Scientist: The site on this cysteine proteinase inhibitor from Pteridaceae mixes exposed hydrophobic side chains with lysines and bare loop backbone. How does a binder cover the greasy parts without stranding the polar groups away from water?

The target is: MAALGGIVEQQNNQEFSNLAKFAVDEHNTRENKQLSFIQLVSSKKQVVSGILYHLIVEVESEGLKKLYEAKVLEKAWQNFKSLESFVPYHGGKRQ

The starting minibinder, 64 residues long, is: SLYVSEEEYQKLKEAFREAYEYFKARGKTVEEAYAIMKKVMGPELADEVEVIREIFKELDAEDQ

Modelled complex:
Amino acid sequence: MAALGGIVEQQNNQEFSNLAKFAVDEHNTRENKQLSFIQLVSSKKQVVSGILYHLIVEVESEGLKKLYEAKVLEKAWQNFKSLESFVPYHGGKRQ
Amino acid sequence: SLYVSEEEYQKLKEAFREAYEYFKARGKTVEEAYAIMKKVMGPELADEVEVIREIFKELDAEDQ
């Protein structure tokens, strides 16, 4: 992150994919939904009171592929994760 | 090195006060807390971790 609160793009990896799966599972539980995780499309980090991950996640819902933006706050030193937002993503990312 | 304004630094200081208190409550020194933060935040955030270390040093000094 170039400045405090700036967003730093990351290469996807298994750890970030696990955070994306956490986000989908948490969203499903909170909203009584059945989205199926397909893949992590992109990930970015932001230093706040921990690391806020900005994840673009591809899921399947009722036979259709959809993109969501998930924000997950992680404070790894205290084993804390929290889904902060999970909203449809309309940024035109088709690749 | 990461450069932050005084205003940005103070915002980060308040944001990481909880982390500092978490480590202090568990008997960690600033350097022990720094080592843990370095491990869990990863090498791509090394500059940010150095700013957090300075924050922890300041908070520790205020406690003296």
């Amino acid at each position: 992150m170039a400045a405090l609160g700036g967003i730093v793009e990351q290469q996807n990896n298994q750890e970030f994919s696990n955070l994306a799966k956490f986000a989908v599972d948490e969203h499903n539980t909170r909203e009584n939904k059945q989205l199926s995780f397909i893949q992590l499309v992109s990930s970015k980090k932001q230093v706040v009171s921990g690391i806020l991950y900005h994840l673009i996640v591809e899921v399947e819902s009722e036979g259709l592929k959809k993109l969501y933006e998930a924000k997950v706050l992680e404070k790894a030193w205290q084993n804390f994760k929290s889904l902060e937002s999970f909203v449809p993503y309309h940024g035109g990312k088709r690749q | 090195s990461l450069y932050v304004s005084e205003e940005e630094y103070q915002k980060l200081k308040e944001a990481f006060r909880e982390a500092y208190e978490y480590f202090k409550a568990r008997g960690k020194t600033v350097e022990e807390a720094y080592a843990i933060m370095k491990k869990v935040m990863g090498p791509e955030l090394a500059d940010e971790v150095e700013v957090i270390r300075e924050i922890f040093k300041e908070l520790d000094a205020e406690d003296q």

Colleague: The structures and effects here all come from computation, not experiment. At the start, binder Phe16 lies against target Val47, Val48 and Ser49, while binder Met41 and Leu45 cover target Val47 and Ile51. The binder's first two helices gather around target Trp77, and its Glu18 and Glu44 form salt bridges with target Lys75 and Lys45, respectively. Each variant is compared with the template, the best design up to that point.

Scientist: Would I regret ordering L2F with A15N?

Colleague: Not really; predicted binding is about unchanged, so the template stays. In the binder's first helix, Asn15 reaches target Val48 as well as the Ser49 that alanine touches. In its opening loop, Leu2 grazes target Met1, whereas Phe2 finds no lasting partner.

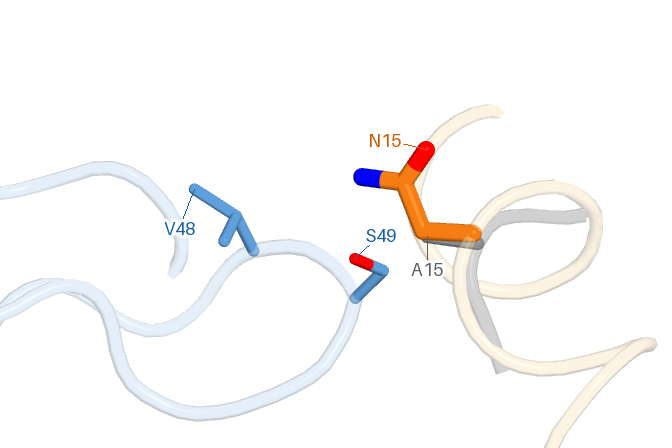
A15N beside target Val48 and Ser49, with the old side chain gray, the new one orange and target residues blue. Here and below, any dashes link polar atoms that lie close in one sampled model; the description keeps to bonds found in a majority of the models.

Scientist: Any binding penalty from K11E?

Colleague: None; it's a predicted bonus, and this becomes the template. Binder Lys11, in the first helix, has no stable contact, and Glu11 only brushes target Ala2. Elsewhere, binder Leu12 gains target Ala2 and binder Tyr22 hydrogen-bonds to the backbone of target Trp77, though binder Val40 leaves that tryptophan. The benefit may be indirect.

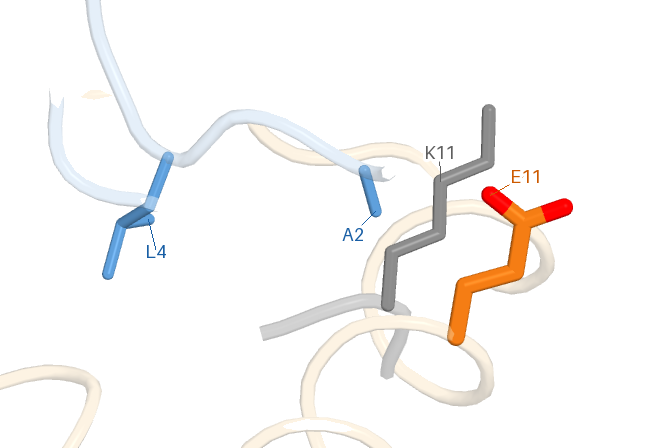
K11E near target Ala2 and Leu4.

Scientist: I only have budget for variants that improve binding. Does L45M with E48P qualify?

Colleague: It doesn't; modelled binding drops sharply. In the binder's loop, Met45 keeps target Lys45 and Val47 but trades Ile51 for Val8. Binder Pro48 retains glutamate's contacts with target Leu4 and Val47, while binder Leu12 loses target Ala2. Proline may distort the third helix, but either replacement could be responsible.

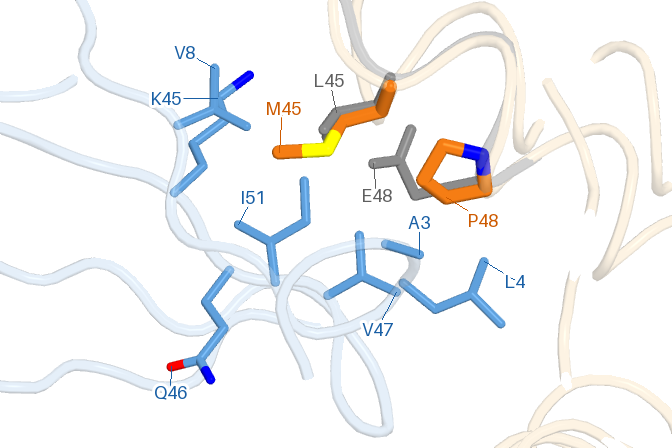
L45M and E48P among target Leu4, Val8, Lys45, Val47 and Ile51.

Scientist: Is binding lower or higher after Y22F?

Colleague: Neither; the prediction is essentially the same, and the template keeps tyrosine. Removing the hydroxyl from this first-helix residue costs the hydrogen bond to the target backbone, but the ring still rests on target Trp77 and Gln78. That packing seems to matter more than the bond.

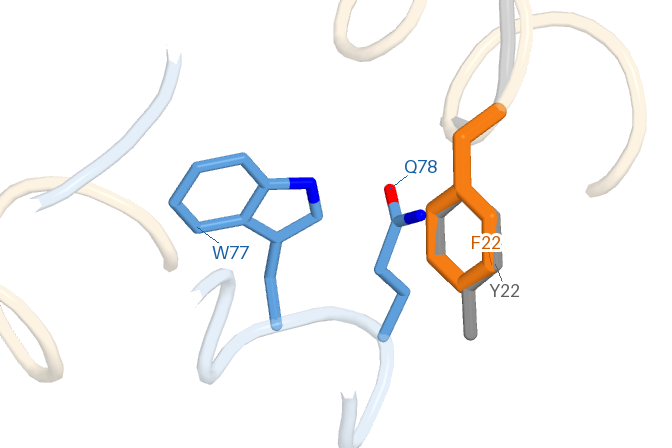
Y22F beside target Trp77 and Gln78.

Scientist: Is A15F with L45Q something I'd regret ordering?

Colleague: Probably; predicted binding gets far worse. In the template, Ala15 touches target Ser49, and Leu45 covers target Lys45, Val47 and Ile51. The variant cannot be placed reliably, so its contacts are unknown. Crowding by phenylalanine or a polar amide on a greasy patch could each contribute.

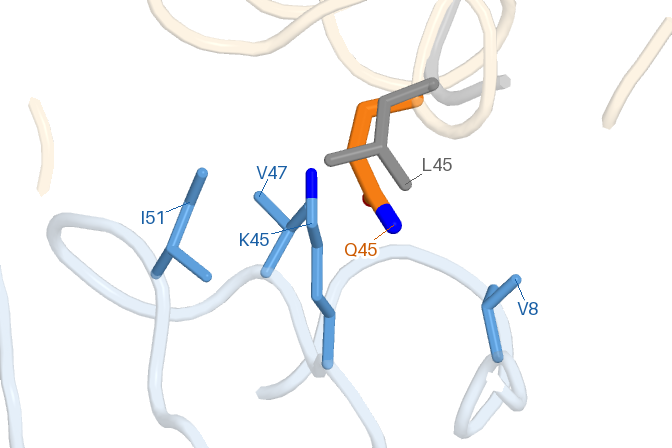
L45Q, with the variant laid onto the earlier design's pose, near target Val8, Lys45, Val47 and Ile51.

Scientist: Does F16W with Y22F carry a penalty?

Colleague: No, computed binding improves, and both replacements enter the template. In the first helix, Trp16 gives up target Val47, keeps Val48 and Ser49, and extends to Gly50 and Trp77. It also hydrogen-bonds to the Val48 backbone, which an indole NH can do and a phenyl ring cannot. Binder Phe22 again keeps its packing and loses its hydrogen bond. Since Y22F alone is neutral, tryptophan is the likely source of the gain.

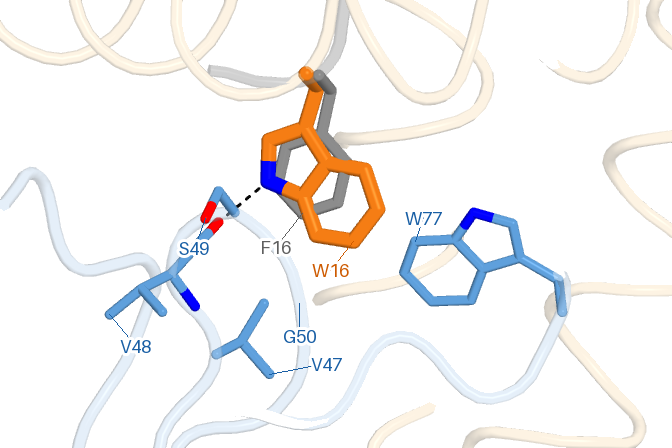
F16W against target Val47, Val48, Ser49, Gly50 and Trp77.

Scientist: Does the reversal F22Y earn a place in my budget?

Colleague: It doesn't; predicted binding is flat, so Phe22 stays. Binder Tyr22 recovers its bond to the backbone of target Trp77, with the same packing. A hydroxyl gives up bonds to water when it binds, which may explain the even trade.

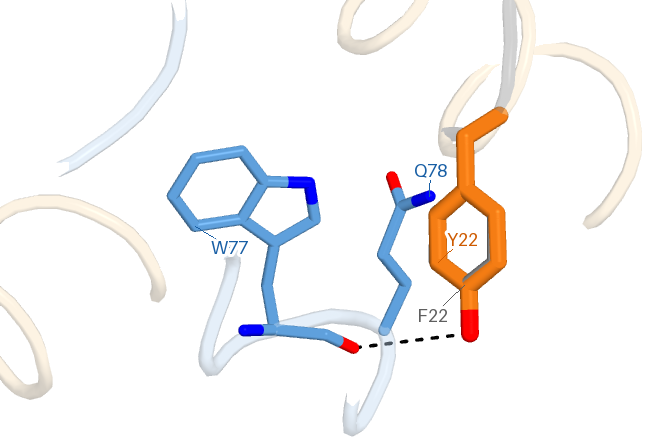
F22Y next to target Trp77 and Gln78.

Scientist: Which way does binding move with W16F and E18P together?

Colleague: Lower, in the model. Binder Phe16 returns to target Val47 but loses Gly50, Trp77 and the backbone bond to Val48. Binder Pro18 forfeits the salt bridge to target Lys75 and may bend the first helix. Binder Leu45 gains target Ile51, while binder Leu2 loses target Gly5. Removing tryptophan probably hurts, and proline's share is unclear.

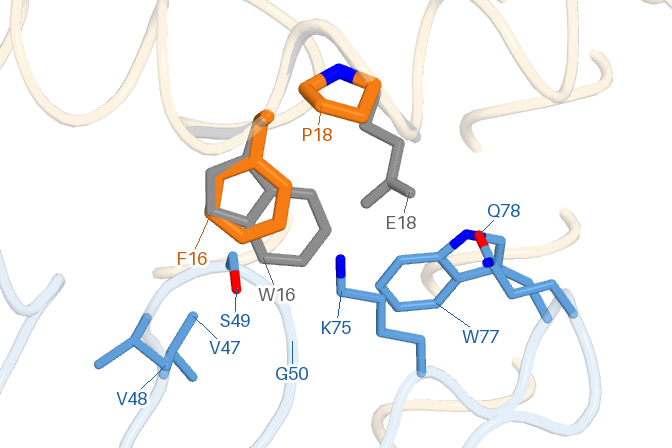
W16F and E18P with target Val48, Ser49, Gly50, Lys75 and Trp77.

Scientist: Would I be sorry to order L2Q with A15H?

Colleague: Probably; expected binding is much worse. The template's Leu2 rests on target Leu4 and Gly5, and its Ala15 on target Ser49. No dependable arrangement emerges for the variant, so lost hydrophobic contact and crowding by histidine are only guesses.

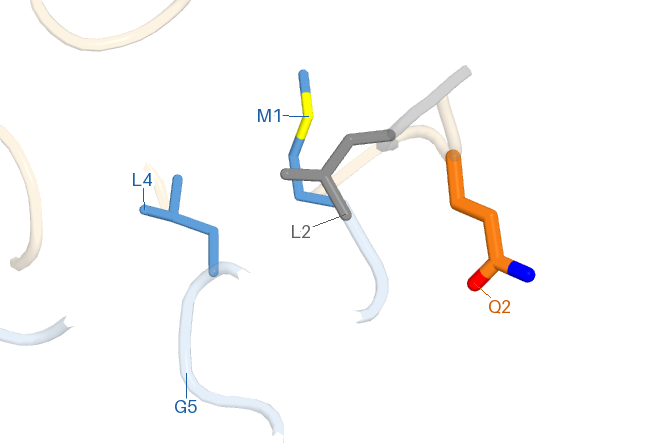
L2Q near target Met1, Leu4 and Gly5.

Scientist: Any penalty from E44D with L45Y?

Colleague: Yes, a large predicted one. In the binder's loop, Asp44 is a methylene shorter than glutamate and loses the salt bridge to target Lys45. Binder Tyr45 touches target Lys45 and Val47, as leucine does, and binder Leu2 slips off target Gly5. The broken charge pair is a plausible cause, though tyrosine may cost something too.

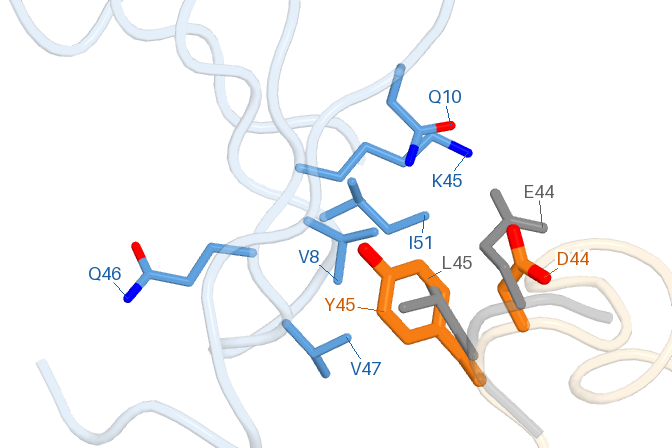
L45Y and E44D beside target Val8, Gln10, Lys45, Val47 and Ile51.

Scientist: If I pay only for better binding, does M41Y qualify?

Colleague: No, computed binding goes down. In the second helix, Tyr41 keeps methionine's contacts with target Val47 and Ile51, adds Gly50 and Trp77, and hydrogen-bonds to the Gly50 backbone. Binder Glu18 also gains a bond to target Gln78. However, binder Trp16, Ala15 and Leu2 lose target Gly50, Ser49 and Gly5, respectively. The bulky ring may win its contacts at the expense of the wider fit.

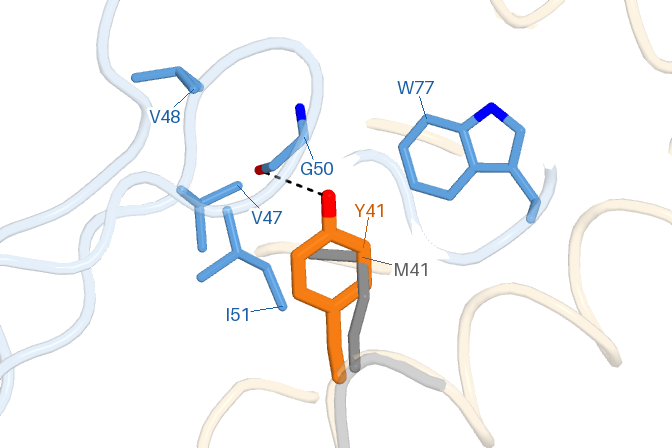
M41Y among target Val47, Gly50, Ile51 and Trp77.

Scientist: Is binding lower or higher after L45F?

Colleague: Higher, by prediction, and this is the new template. Binder Leu45 touches target Lys45 and Val47 at this stage, and Phe45 keeps both while reaching Val8 and Ile51. Binder Ala15 loses target Ser49, but the broad nonpolar ring seems to cover this hydrophobic patch well enough to outweigh that.

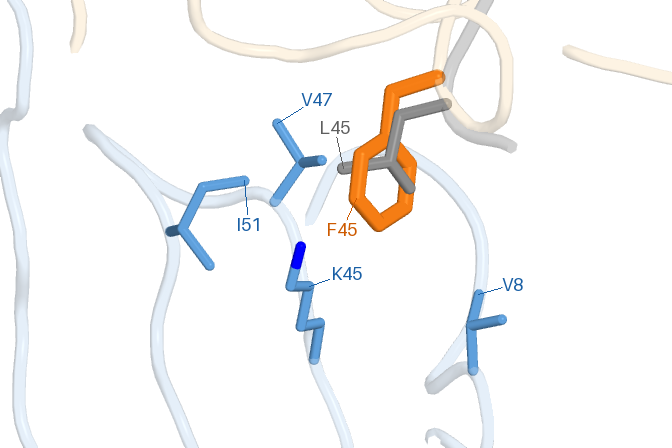
L45F against target Val8, Lys45, Val47 and Ile51.

Scientist: Is L2N an order I'd regret?

Colleague: Probably; modelled binding weakens. Binder Leu2 leans on target Leu4, whereas the polar Asn2 holds no lasting contact. Binder Ala15 regains target Ser49, apparently too little to replace the leucine pairing.

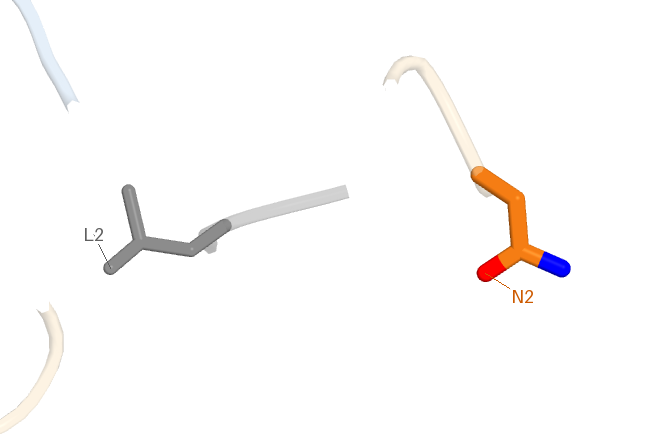
L2N, with the old binder laid onto the new pose and no target residue close enough to be drawn.

Scientist: Is there a binding cost to E48W?

Colleague: Yes, a heavy one is predicted. In the third helix, Glu48 lies against target Leu4 and Val47. Trp48 keeps Val47 but exchanges Leu4 for Gly5. Binder Val51 and Ile52 also lose target Leu4, and binder Leu12 loses target Ala2. The indole may be pushing the target's N-terminal segment out of place.

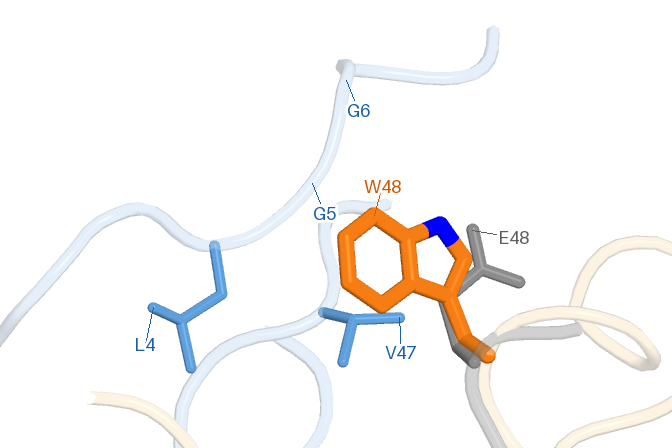
E48W near target Leu4, Gly5, Gly6 and Val47.

Scientist: Does F45Y with L59F make my budget?

Colleague: It doesn't; expected binding falls steeply. Binder Tyr45 keeps target Lys45, Val47 and Ile51 but loses Val8. Binder Glu44 loses the template's hydrogen bond to target Gln10, while binder Val40 gains target Trp77. Position 59, in the third helix, has no steady contact either way. That casts suspicion on the added hydroxyl, although an effect of Phe59 on the fold remains possible.

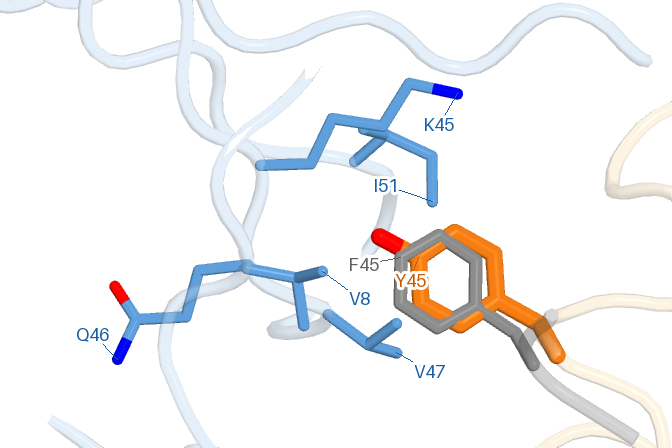
F45Y beside target Val8, Lys45, Val47 and Ile51.

Scientist: Does E48F leave binding lower or higher?

Colleague: Far lower, as computed. Binder Phe48 holds target Val47 but loses Leu4. As with tryptophan, binder Val51 and Ile52 part from target Leu4, and binder Leu12 from target Ala2. The repeated pattern suggests there is little room for an aromatic ring here.

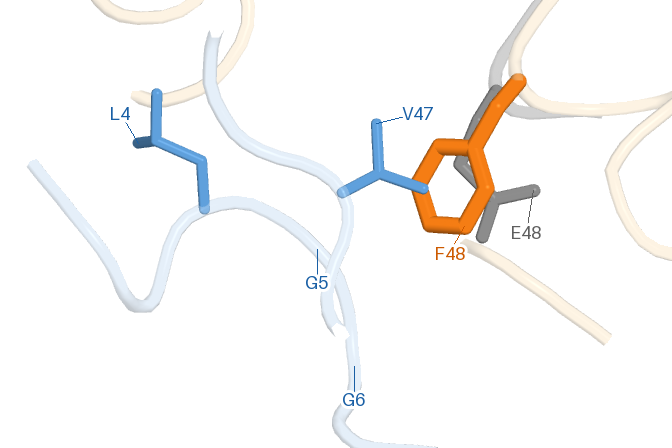
E48F near target Leu4, Gly5, Gly6 and Val47.

Scientist: Would I regret I36V with E44A?

Colleague: Probably; predicted binding gets worse. In the second helix, residue 36 only skims target Trp77, whether isoleucine or valine. Binder Ala44 loses both the salt bridge to target Lys45 and the hydrogen bond to target Gln10. The missing carboxylate is the likelier cause, though it isn't tested alone.

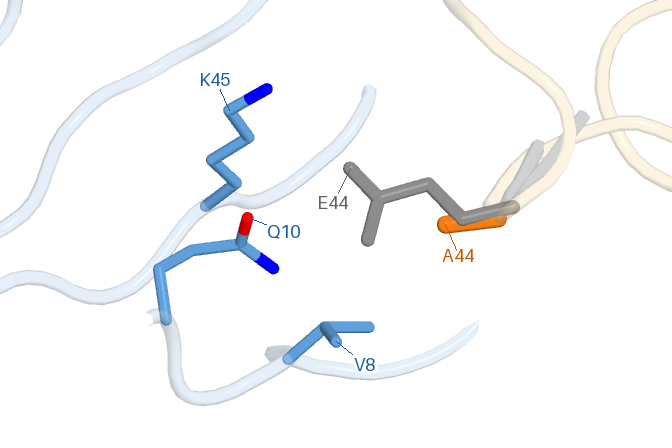
E44A with target Val8, Gln10 and Lys45.

Scientist: Any penalty from E11A?

Colleague: None is predicted, and no bonus either, so Glu11 stays. Both side chains merely graze target Ala2. The earlier gain from K11E may therefore owe more to removing lysine than to adding glutamate, but the contacts don't settle it.

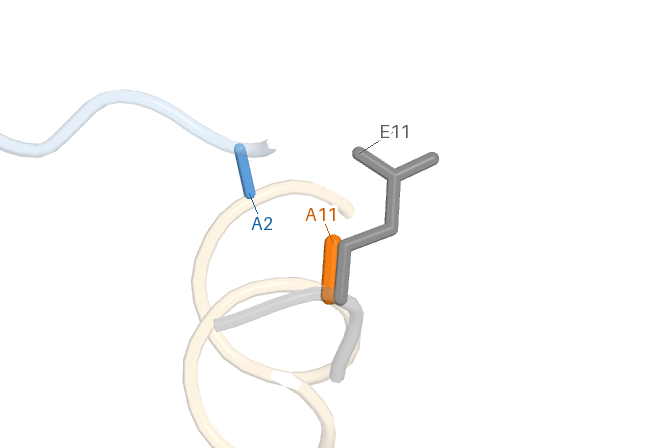
E11A beside target Ala2.

Scientist: Which design comes out best overall?

Colleague: The one carrying K11E, F16W, Y22F and L45F. Its predicted binding is far better than the starting design's, and its interface is modelled with confidence.

Its sequence is: SLYVSEEEYQELKEAWREAYEFFKARGKTVEEAYAIMKKVMGPEFADEVEVIREIFKELDAEDQ

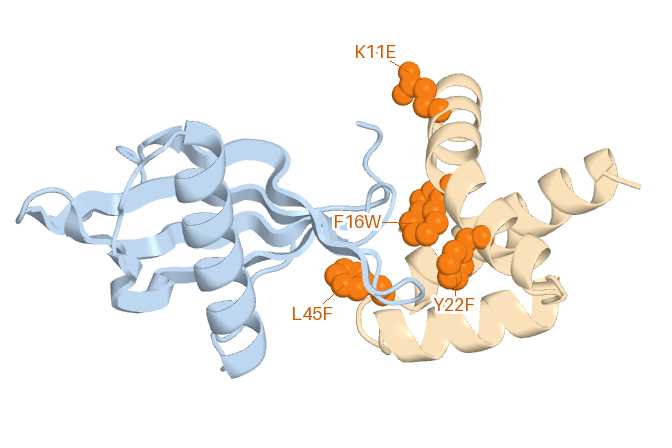
The whole final complex, with the target pale blue, the binder pale orange and side chains that differ from the start as orange spheres.

Scientist: So what does this target want from a binder?

Colleague: The predictions favor tryptophan at binder position 16, where it both covers the target's Val48 to Gly50 loop and bonds to its backbone, and phenylalanine at 45, spanning target Val8, Val47 and Ile51. They favor keeping target Leu4 enclosed by binder Leu2, Leu12, Glu48, Val51 and Ile52. Target Trp77 sits among nonpolar side chains, including binder position 22, where phenylalanine and tyrosine serve about equally. Binder Glu18 and Glu44 look worth keeping opposite the target's lysines, though that evidence comes from paired replacements.

On the binder, the predictions discourage aromatic rings at 48, tyrosine at 41 and asparagine at 2. With less certainty, they also discourage polar side chains at 45 and prolines in the helices. An added hydrogen bond or a larger ring is no guarantee of better predicted binding, so judge each by the contacts it costs elsewhere.